Interviewer: The starting design is a 67-residue minibinder against a DUF4258 domain-containing protein from Acetobacteraceae.

Target: MPLIFKPHAREAMERRSIEPEWVTDTVLHPEWTEVDPIHPERTRSYRAIPELGGRILRVVHWPEGSDIVVLTVFPDRDAEKRRARS

Starting design: SNLKSRYTEAEIHRELSRIYDDFLREDDRLEAAGDKATDADYERAKNKDIDELDRFYEEVEKANAAQ

Modelled complex:
Amino acid sequence: MPLIFKPHAREAMERRSIEPEWVTDTVLHPEWTEVDPIHPERTRSYRAIPELGGRILRVVHWPEGSDIVVLTVFPDRDAEKRRARS
Amino acid sequence: SNLKSRYTEAEIHRELSRIYDDFLREDDRLEAAGDKATDADYERAKNKDIDELDRFYEEVEKANAAQ
């Protein structure tokens, strides 16, 4: 299942030195997911990335046919806080 | 000056870079604020980035389709 990175996702990855492999792992093997409450057709996938010191990535994506479209990625500082509190 | 009637890939990249710069600036500000920054503050910054992105993609689609 190929991931299609939209240009904003590529920009975020370049600016934060995020490897495509880490994004792919987050989409295909998330630690948890949620529906985007503003855009319910979109999924937020979350995974801690060892290469980023365990920082959590949030990847925003949705399916288009057999592809997975990645809109953007965030280093999700509040997800780290939420997980630590639980 | 004249309104843009079509976007090139270079122009798209520059605008997306600017949108991401705005997000980075706010994200860094929130990190520097430490415990004063709330979960809602971080979520608002991410939502604003996506909103600007969605509006820009819509603008690009409209401009390129008007050819």

How does it sit?

Designer: Two helices lie against the target. Helix 1 runs past target H8, R15 and R16 toward R77. Helix 2 covers target strand residues L71, T72 and F74, and pairs acidic side chains with nearby arginines. All structures and binding effects here are computed predictions, not measurements.

Interviewer: The first round edits the binder with Y20F. What happens?

Designer: It is predicted to bind worse, so the start remains the incumbent, our running best. Either ring on helix 1 rests against target H8, A12, R15 and R16. The hydroxyl may suit these polar surroundings, but the contacts don't show why.

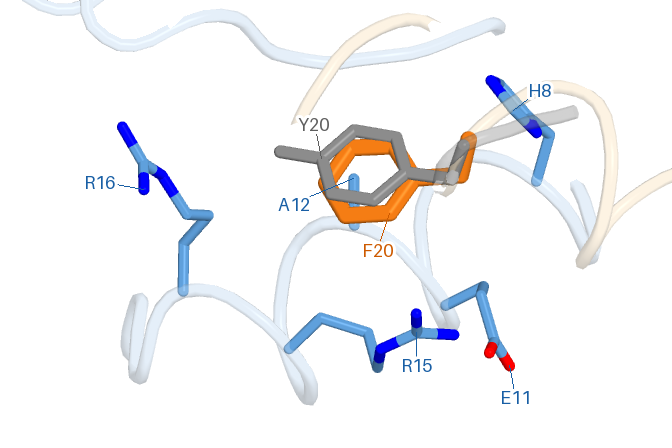
Y20F, with the old side chain gray, the new one orange, and target H8, A12, R15 and R16 blue. Each close-up shows one of several predicted models, with close polar atoms joined by dashes; the text follows the consensus of the predictions, so the two can differ.

Interviewer: What about N47G/Y57W in helix 2?

Designer: That ranks far lower. Binder N47 touched target I38, while Y57 met target K6 and hydrogen-bonded to the H8 backbone. The variant cannot be placed reliably, and neither edit can be blamed alone.

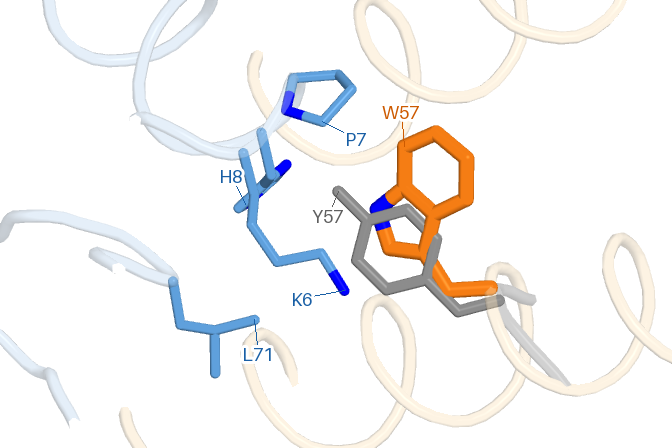
Y57W, overlaid on the earlier design's pose, near target K6, P7, H8 and L71.

Interviewer: And A33M/L53I?

Designer: The modelled interaction gets stronger, and both edits carry forward. Position 33 in helix 1 has no consistent target contact before or after. In helix 2, isoleucine keeps leucine's contacts with target H8 and L71, and binder I50 now reaches L71 too. Hydrophobic packing may improve, though the edits aren't separated.

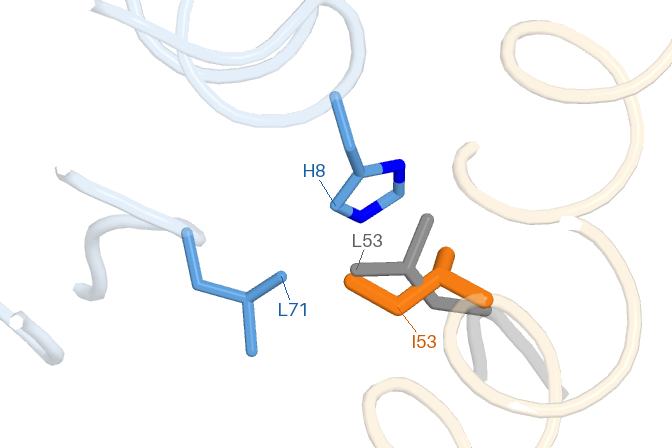
L53I beside target H8 and L71.

Interviewer: How does Y57D fare?

Designer: It is expected to be a stronger binder and becomes the incumbent. Tyrosine lay against target K6, P7 and L71 and bonded to the H8 backbone. Aspartate instead forms a salt bridge with K6, suggesting that complementary charge is worth more here than aromatic bulk.

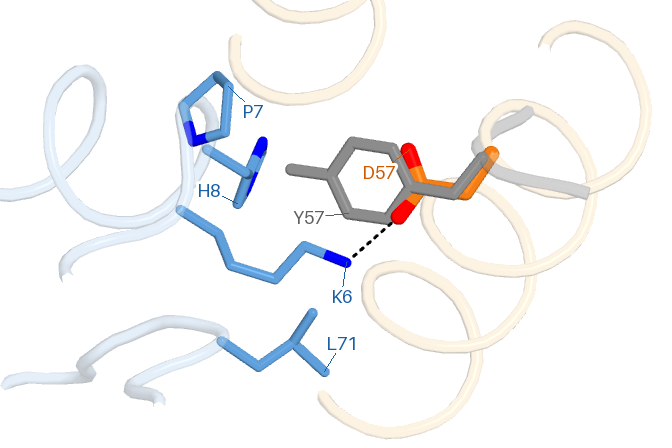
Y57D with target K6, P7, H8 and L71.

Interviewer: What does I19A do in helix 1?

Designer: It ranks lower, so isoleucine stays. Alanine loses the contact with target H8, probably because it is too short, and new contacts along helix 2 don't compensate.

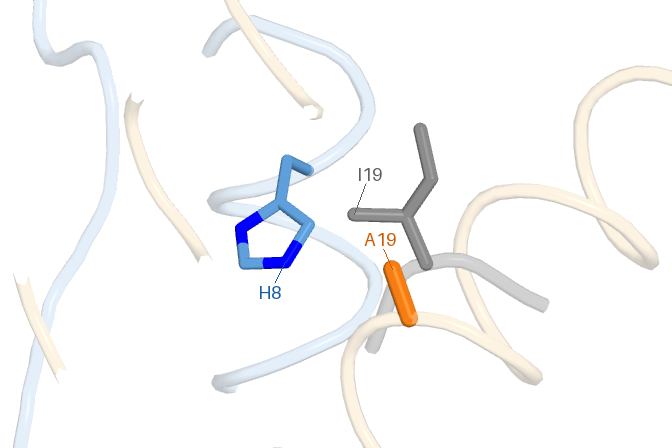
I19A next to target H8.

Interviewer: And D28I/I50Y, one edit in each helix?

Designer: The pair is predicted to bind far worse, with no dependable placement. Binder D28 had no regular partner, whereas I50 sat against target L71 and F74. Tyrosine might crowd that hydrophobic patch, but its effect isn't isolated.

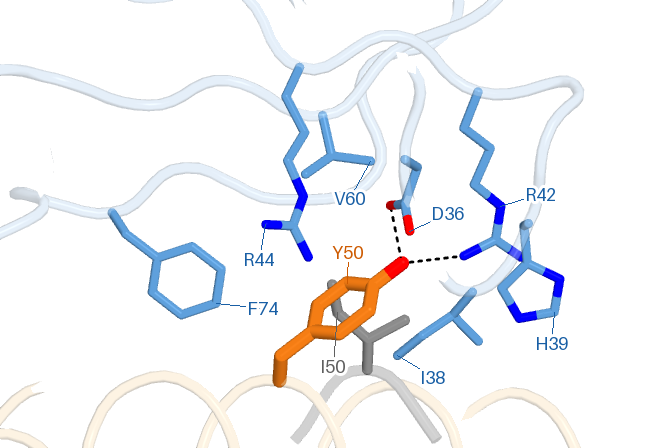
I50Y among target I38, H39, V60 and F74.

Interviewer: What comes of I50H/D54V?

Designer: It ranks far lower, and its position on the target is uncertain. Histidine brings polarity to that same patch, while valine cannot reproduce binder D54's hydrogen bond to target H39 or salt bridge with R42. Either change could be costly.

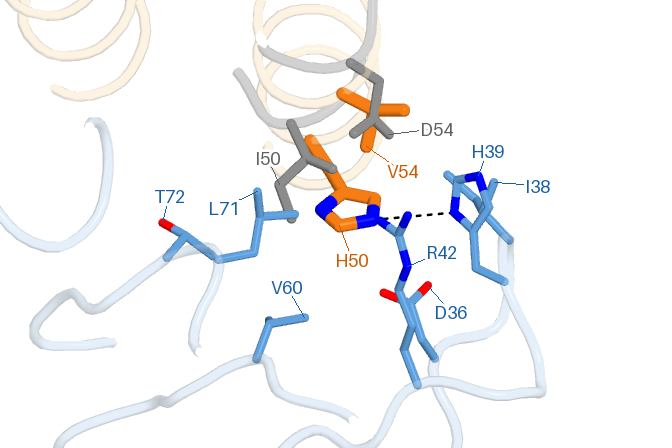
I50H/D54V near target I38, H39, R42 and L71.

Interviewer: How about K46H/I53L in helix 2?

Designer: The modelled interaction gets much weaker. Histidine keeps lysine's contact with target F74 and replaces a like-charge encounter with R58 by a hydrogen bond. Leucine touches target L71 as well as H8. These contacts look reasonable and don't explain the drop.

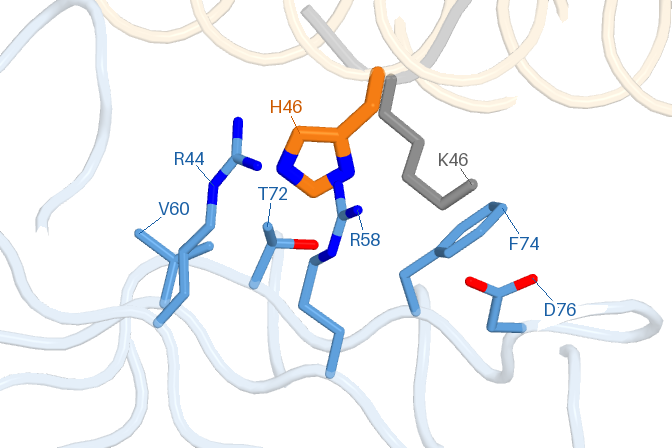
K46H with target R44, R58, F74 and D76.

Interviewer: And E43W, on the same helix?

Designer: This is expected to be a far weaker binder, and no trustworthy arrangement emerges. Glutamate formed salt bridges with target R44 and R58. Losing that charge, adding a bulky ring, or both could be responsible.

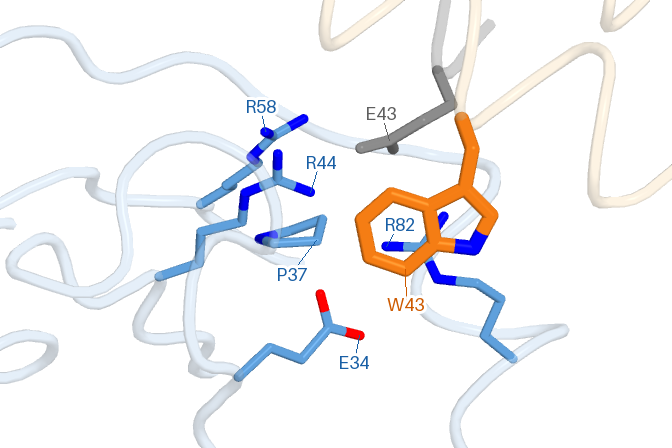
E43W near target P37, R44, R58 and R82.

Interviewer: What does I53H give?

Designer: A design that ranks far lower. Isoleucine leaned on target H8; histidine does too, adding a hydrogen bond to it and contact with L71. The extra contacts don't account for the result, though partly burying a polar ring may carry a cost.

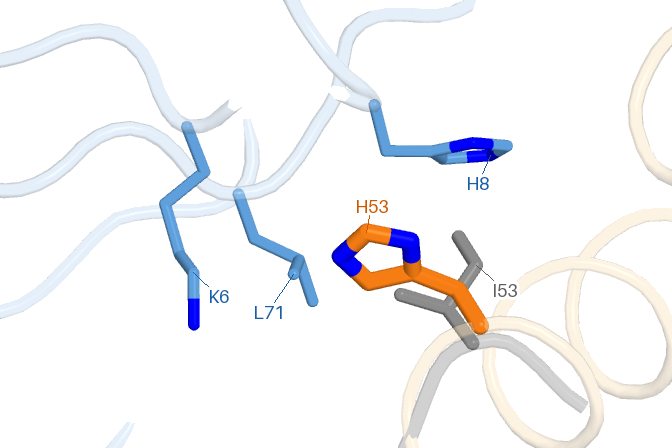
I53H beside target K6, H8 and L71.

Interviewer: And the round with K46R/I53E?

Designer: It is predicted to bind much worse, with a placement too uncertain to read new contacts. Arginine retains the positive charge that sat near target R58, and glutamate puts a charge where isoleucine met target H8. Both are plausible liabilities.

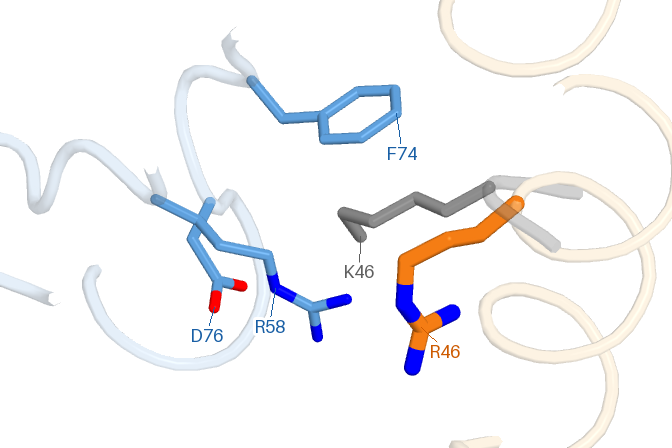
K46R, superimposed on the earlier design's pose, with target R58, F74 and D76.

Interviewer: What about Y20F/D27Q in helix 1?

Designer: The modelled interaction gets far weaker. Phenylalanine loses tyrosine's contacts with target H8 and E11, and glutamine only grazes target R77, where aspartate made a salt bridge. Y20F already ranked lower in the starting design, and removing the charge may add to that.

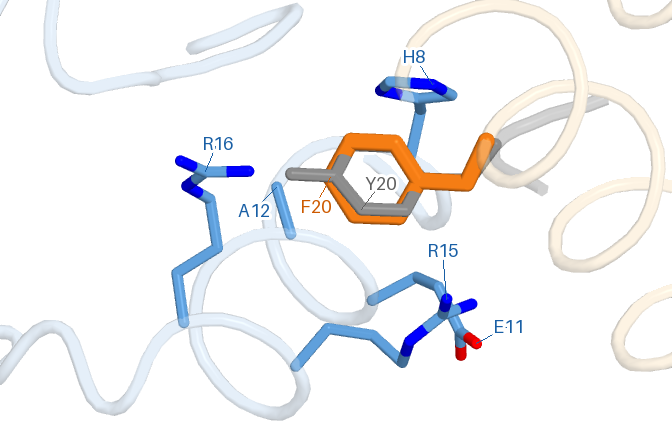
Y20F among target H8, E11, A12, R15 and R16.

Interviewer: How does K46Y/D49Y fare?

Designer: It is predicted to bind far better, and both edits join the incumbent. Lysine lay against target F74 and the similarly charged R58. Binder Y46 spreads across target R44, R58, V60 and F74 and hydrogen-bonds to D36. Position 49 trades a hydrogen bond to target H8 for packing and a hydrogen bond with T72. Relieving repulsion while covering the strands probably helps, though the credit belongs to the pair.

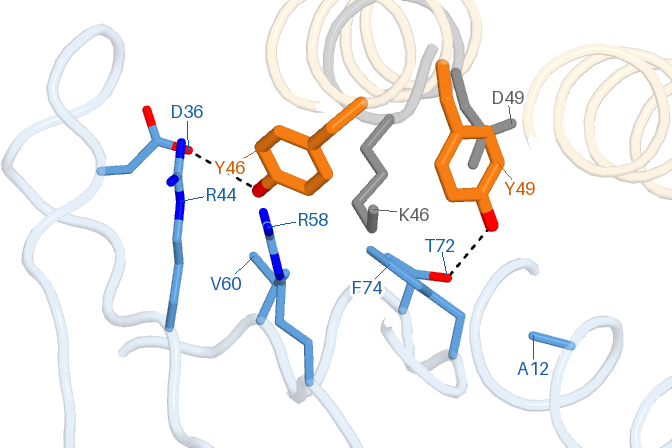
K46Y/D49Y with target D36, R44, R58, V60, T72 and F74.

Interviewer: And D27E?

Designer: It ranks about the same, so aspartate stays. The longer acid pairs with target R16 instead of R77, and binder D28 also loses a salt bridge with R77. This basic patch seems to offer alternative partners.

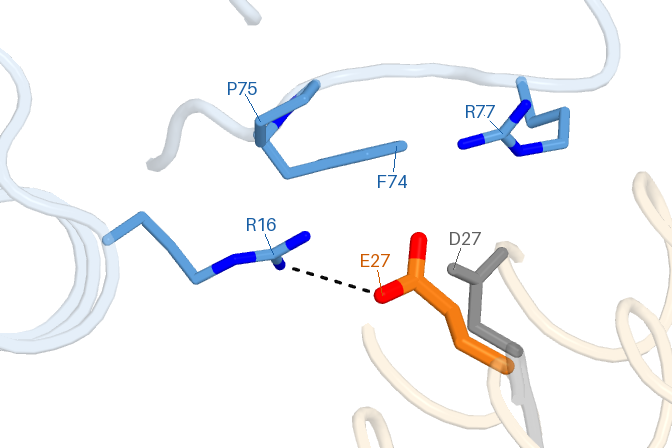
D27E near target R16, F74 and R77.

Interviewer: What happens with Y42K/Y49Q in helix 2?

Designer: That is expected to be a much weaker binder. Lysine gains a salt bridge with target D78 but loses tyrosine's hydrogen bond to K81. Glutamine leaves target T72 and bonds to H8. The new polar contacts apparently cannot replace one or both rings.

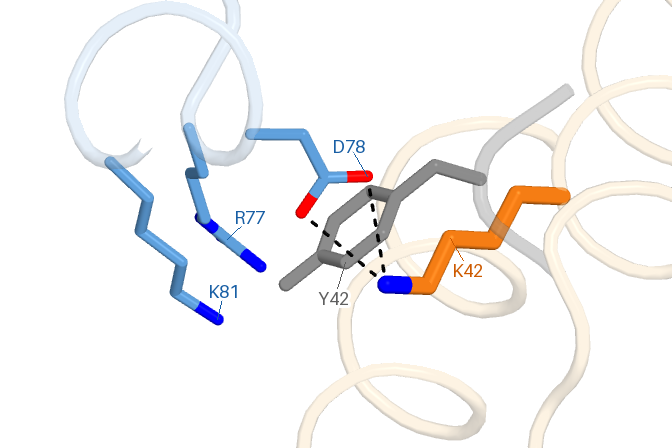
Y42K beside target R77, D78 and K81.

Interviewer: And D21G in helix 1?

Designer: The modelled interaction is essentially unchanged, and the incumbent stands. The salt bridge with target R15 disappears, but binder S17 picks up hydrogen bonds to that arginine, which may compensate.

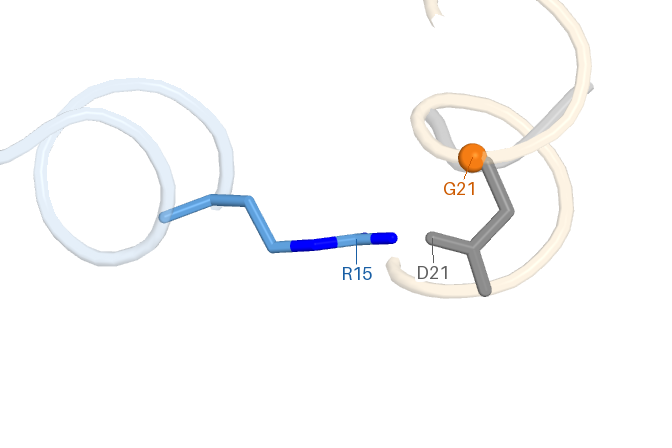
D21G next to target R15.

Interviewer: What does Y20Q/L24Q do?

Designer: It is predicted to bind about equally well and isn't kept. Like tyrosine, binder Q20 touches target A12 and R15 and hydrogen-bonds to R16. Q24 swaps leucine's packing against target R16 for a hydrogen bond. Taken with Y20F, this suggests that a polar tip matters more than a ring at position 20.

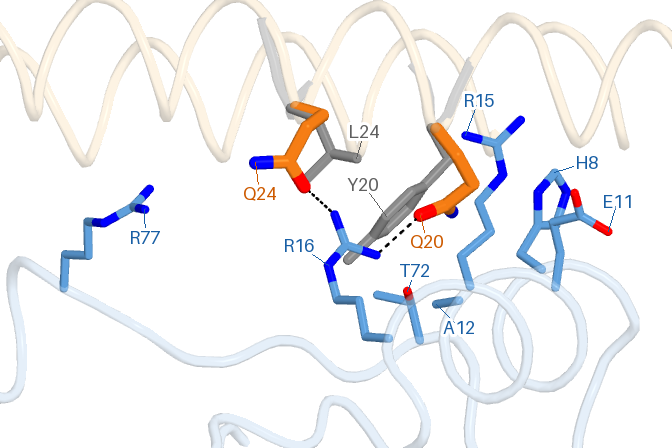
Y20Q/L24Q among target E11, A12, R15 and R16.

Interviewer: How about D39E/Y42N in helix 2?

Designer: It ranks lower. Glutamate keeps the salt bridge with target R85 and stays near the like-charged D78, but loses contact with R82. Asparagine hydrogen-bonds to target R77 and D78 rather than K81. Helix 1 also loses some packing, so the cost may be spread out.

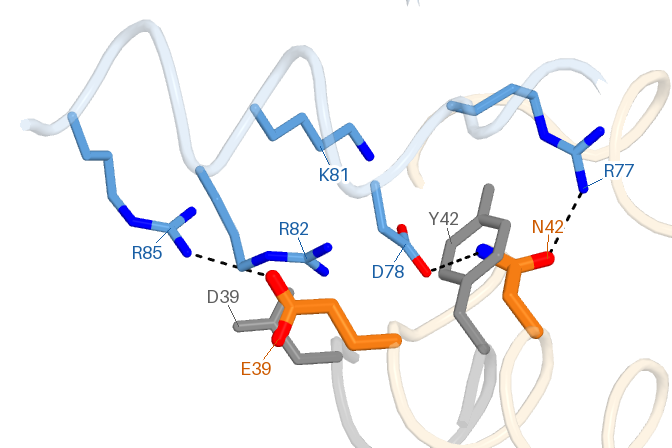
D39E/Y42N with target R77, D78, K81, R82 and R85.

Interviewer: And I19L/E43P?

Designer: The modelled interaction gets much weaker. Binder I19 only brushed target H8, and leucine finds no lasting contact. Proline touches target D78 but gives up the salt bridge with R44. It could also distort helix 2, although this round doesn't isolate it.

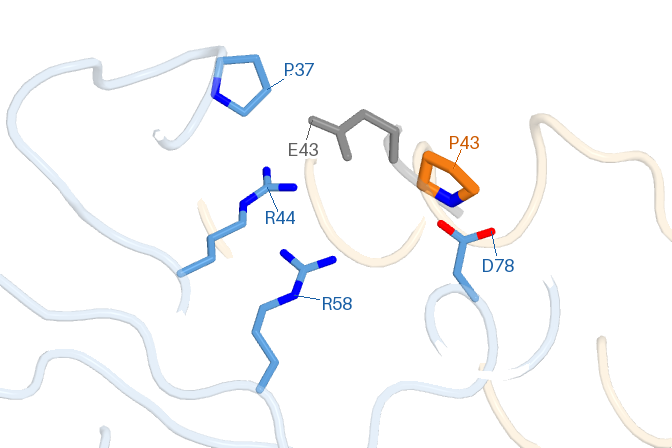
E43P near target P37, R44, R58 and D78.

Interviewer: Which design comes out best overall?

Designer: The one carrying A33M/K46Y/D49Y/L53I/Y57D. It is predicted to bind far better than the start, and its interface is modelled with confidence.

Final design: SNLKSRYTEAEIHRELSRIYDDFLREDDRLEAMGDKATDADYERAYNKYIDEIDRFDEEVEKANAAQ

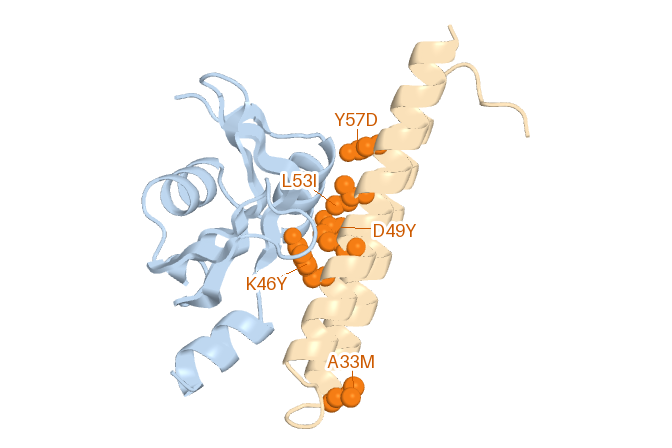
The whole final complex, with the target pale blue, the binder pale orange, and side chains that differ from the start as orange spheres.

Interviewer: So what does this target want from a binder?

Designer: The predictions favor uncharged packing over the target's strands, surrounded by acids facing its basic residues. On binder helix 2, that means tyrosines at 46 and 49 together, offering both rings and hydrogen bonds, with isoleucines at 50 and 53 and probably tyrosine at 42. Binder E43, D54 and D57 pair with target R44, R42 and K6, respectively.

On helix 1, they favor isoleucine over alanine at 19, a side chain that can hydrogen-bond at 20, and probably either acid at 27. Positions 21 and 24 look more tolerant.

They disfavor replacing the acid at 43 with a bulky ring or making 53 polar. Paired edits also caution against proline at 43, positive charge at 46 and rings at 50. An added hydrogen bond or salt bridge is not enough by itself, since several variants gain one and still rank lower.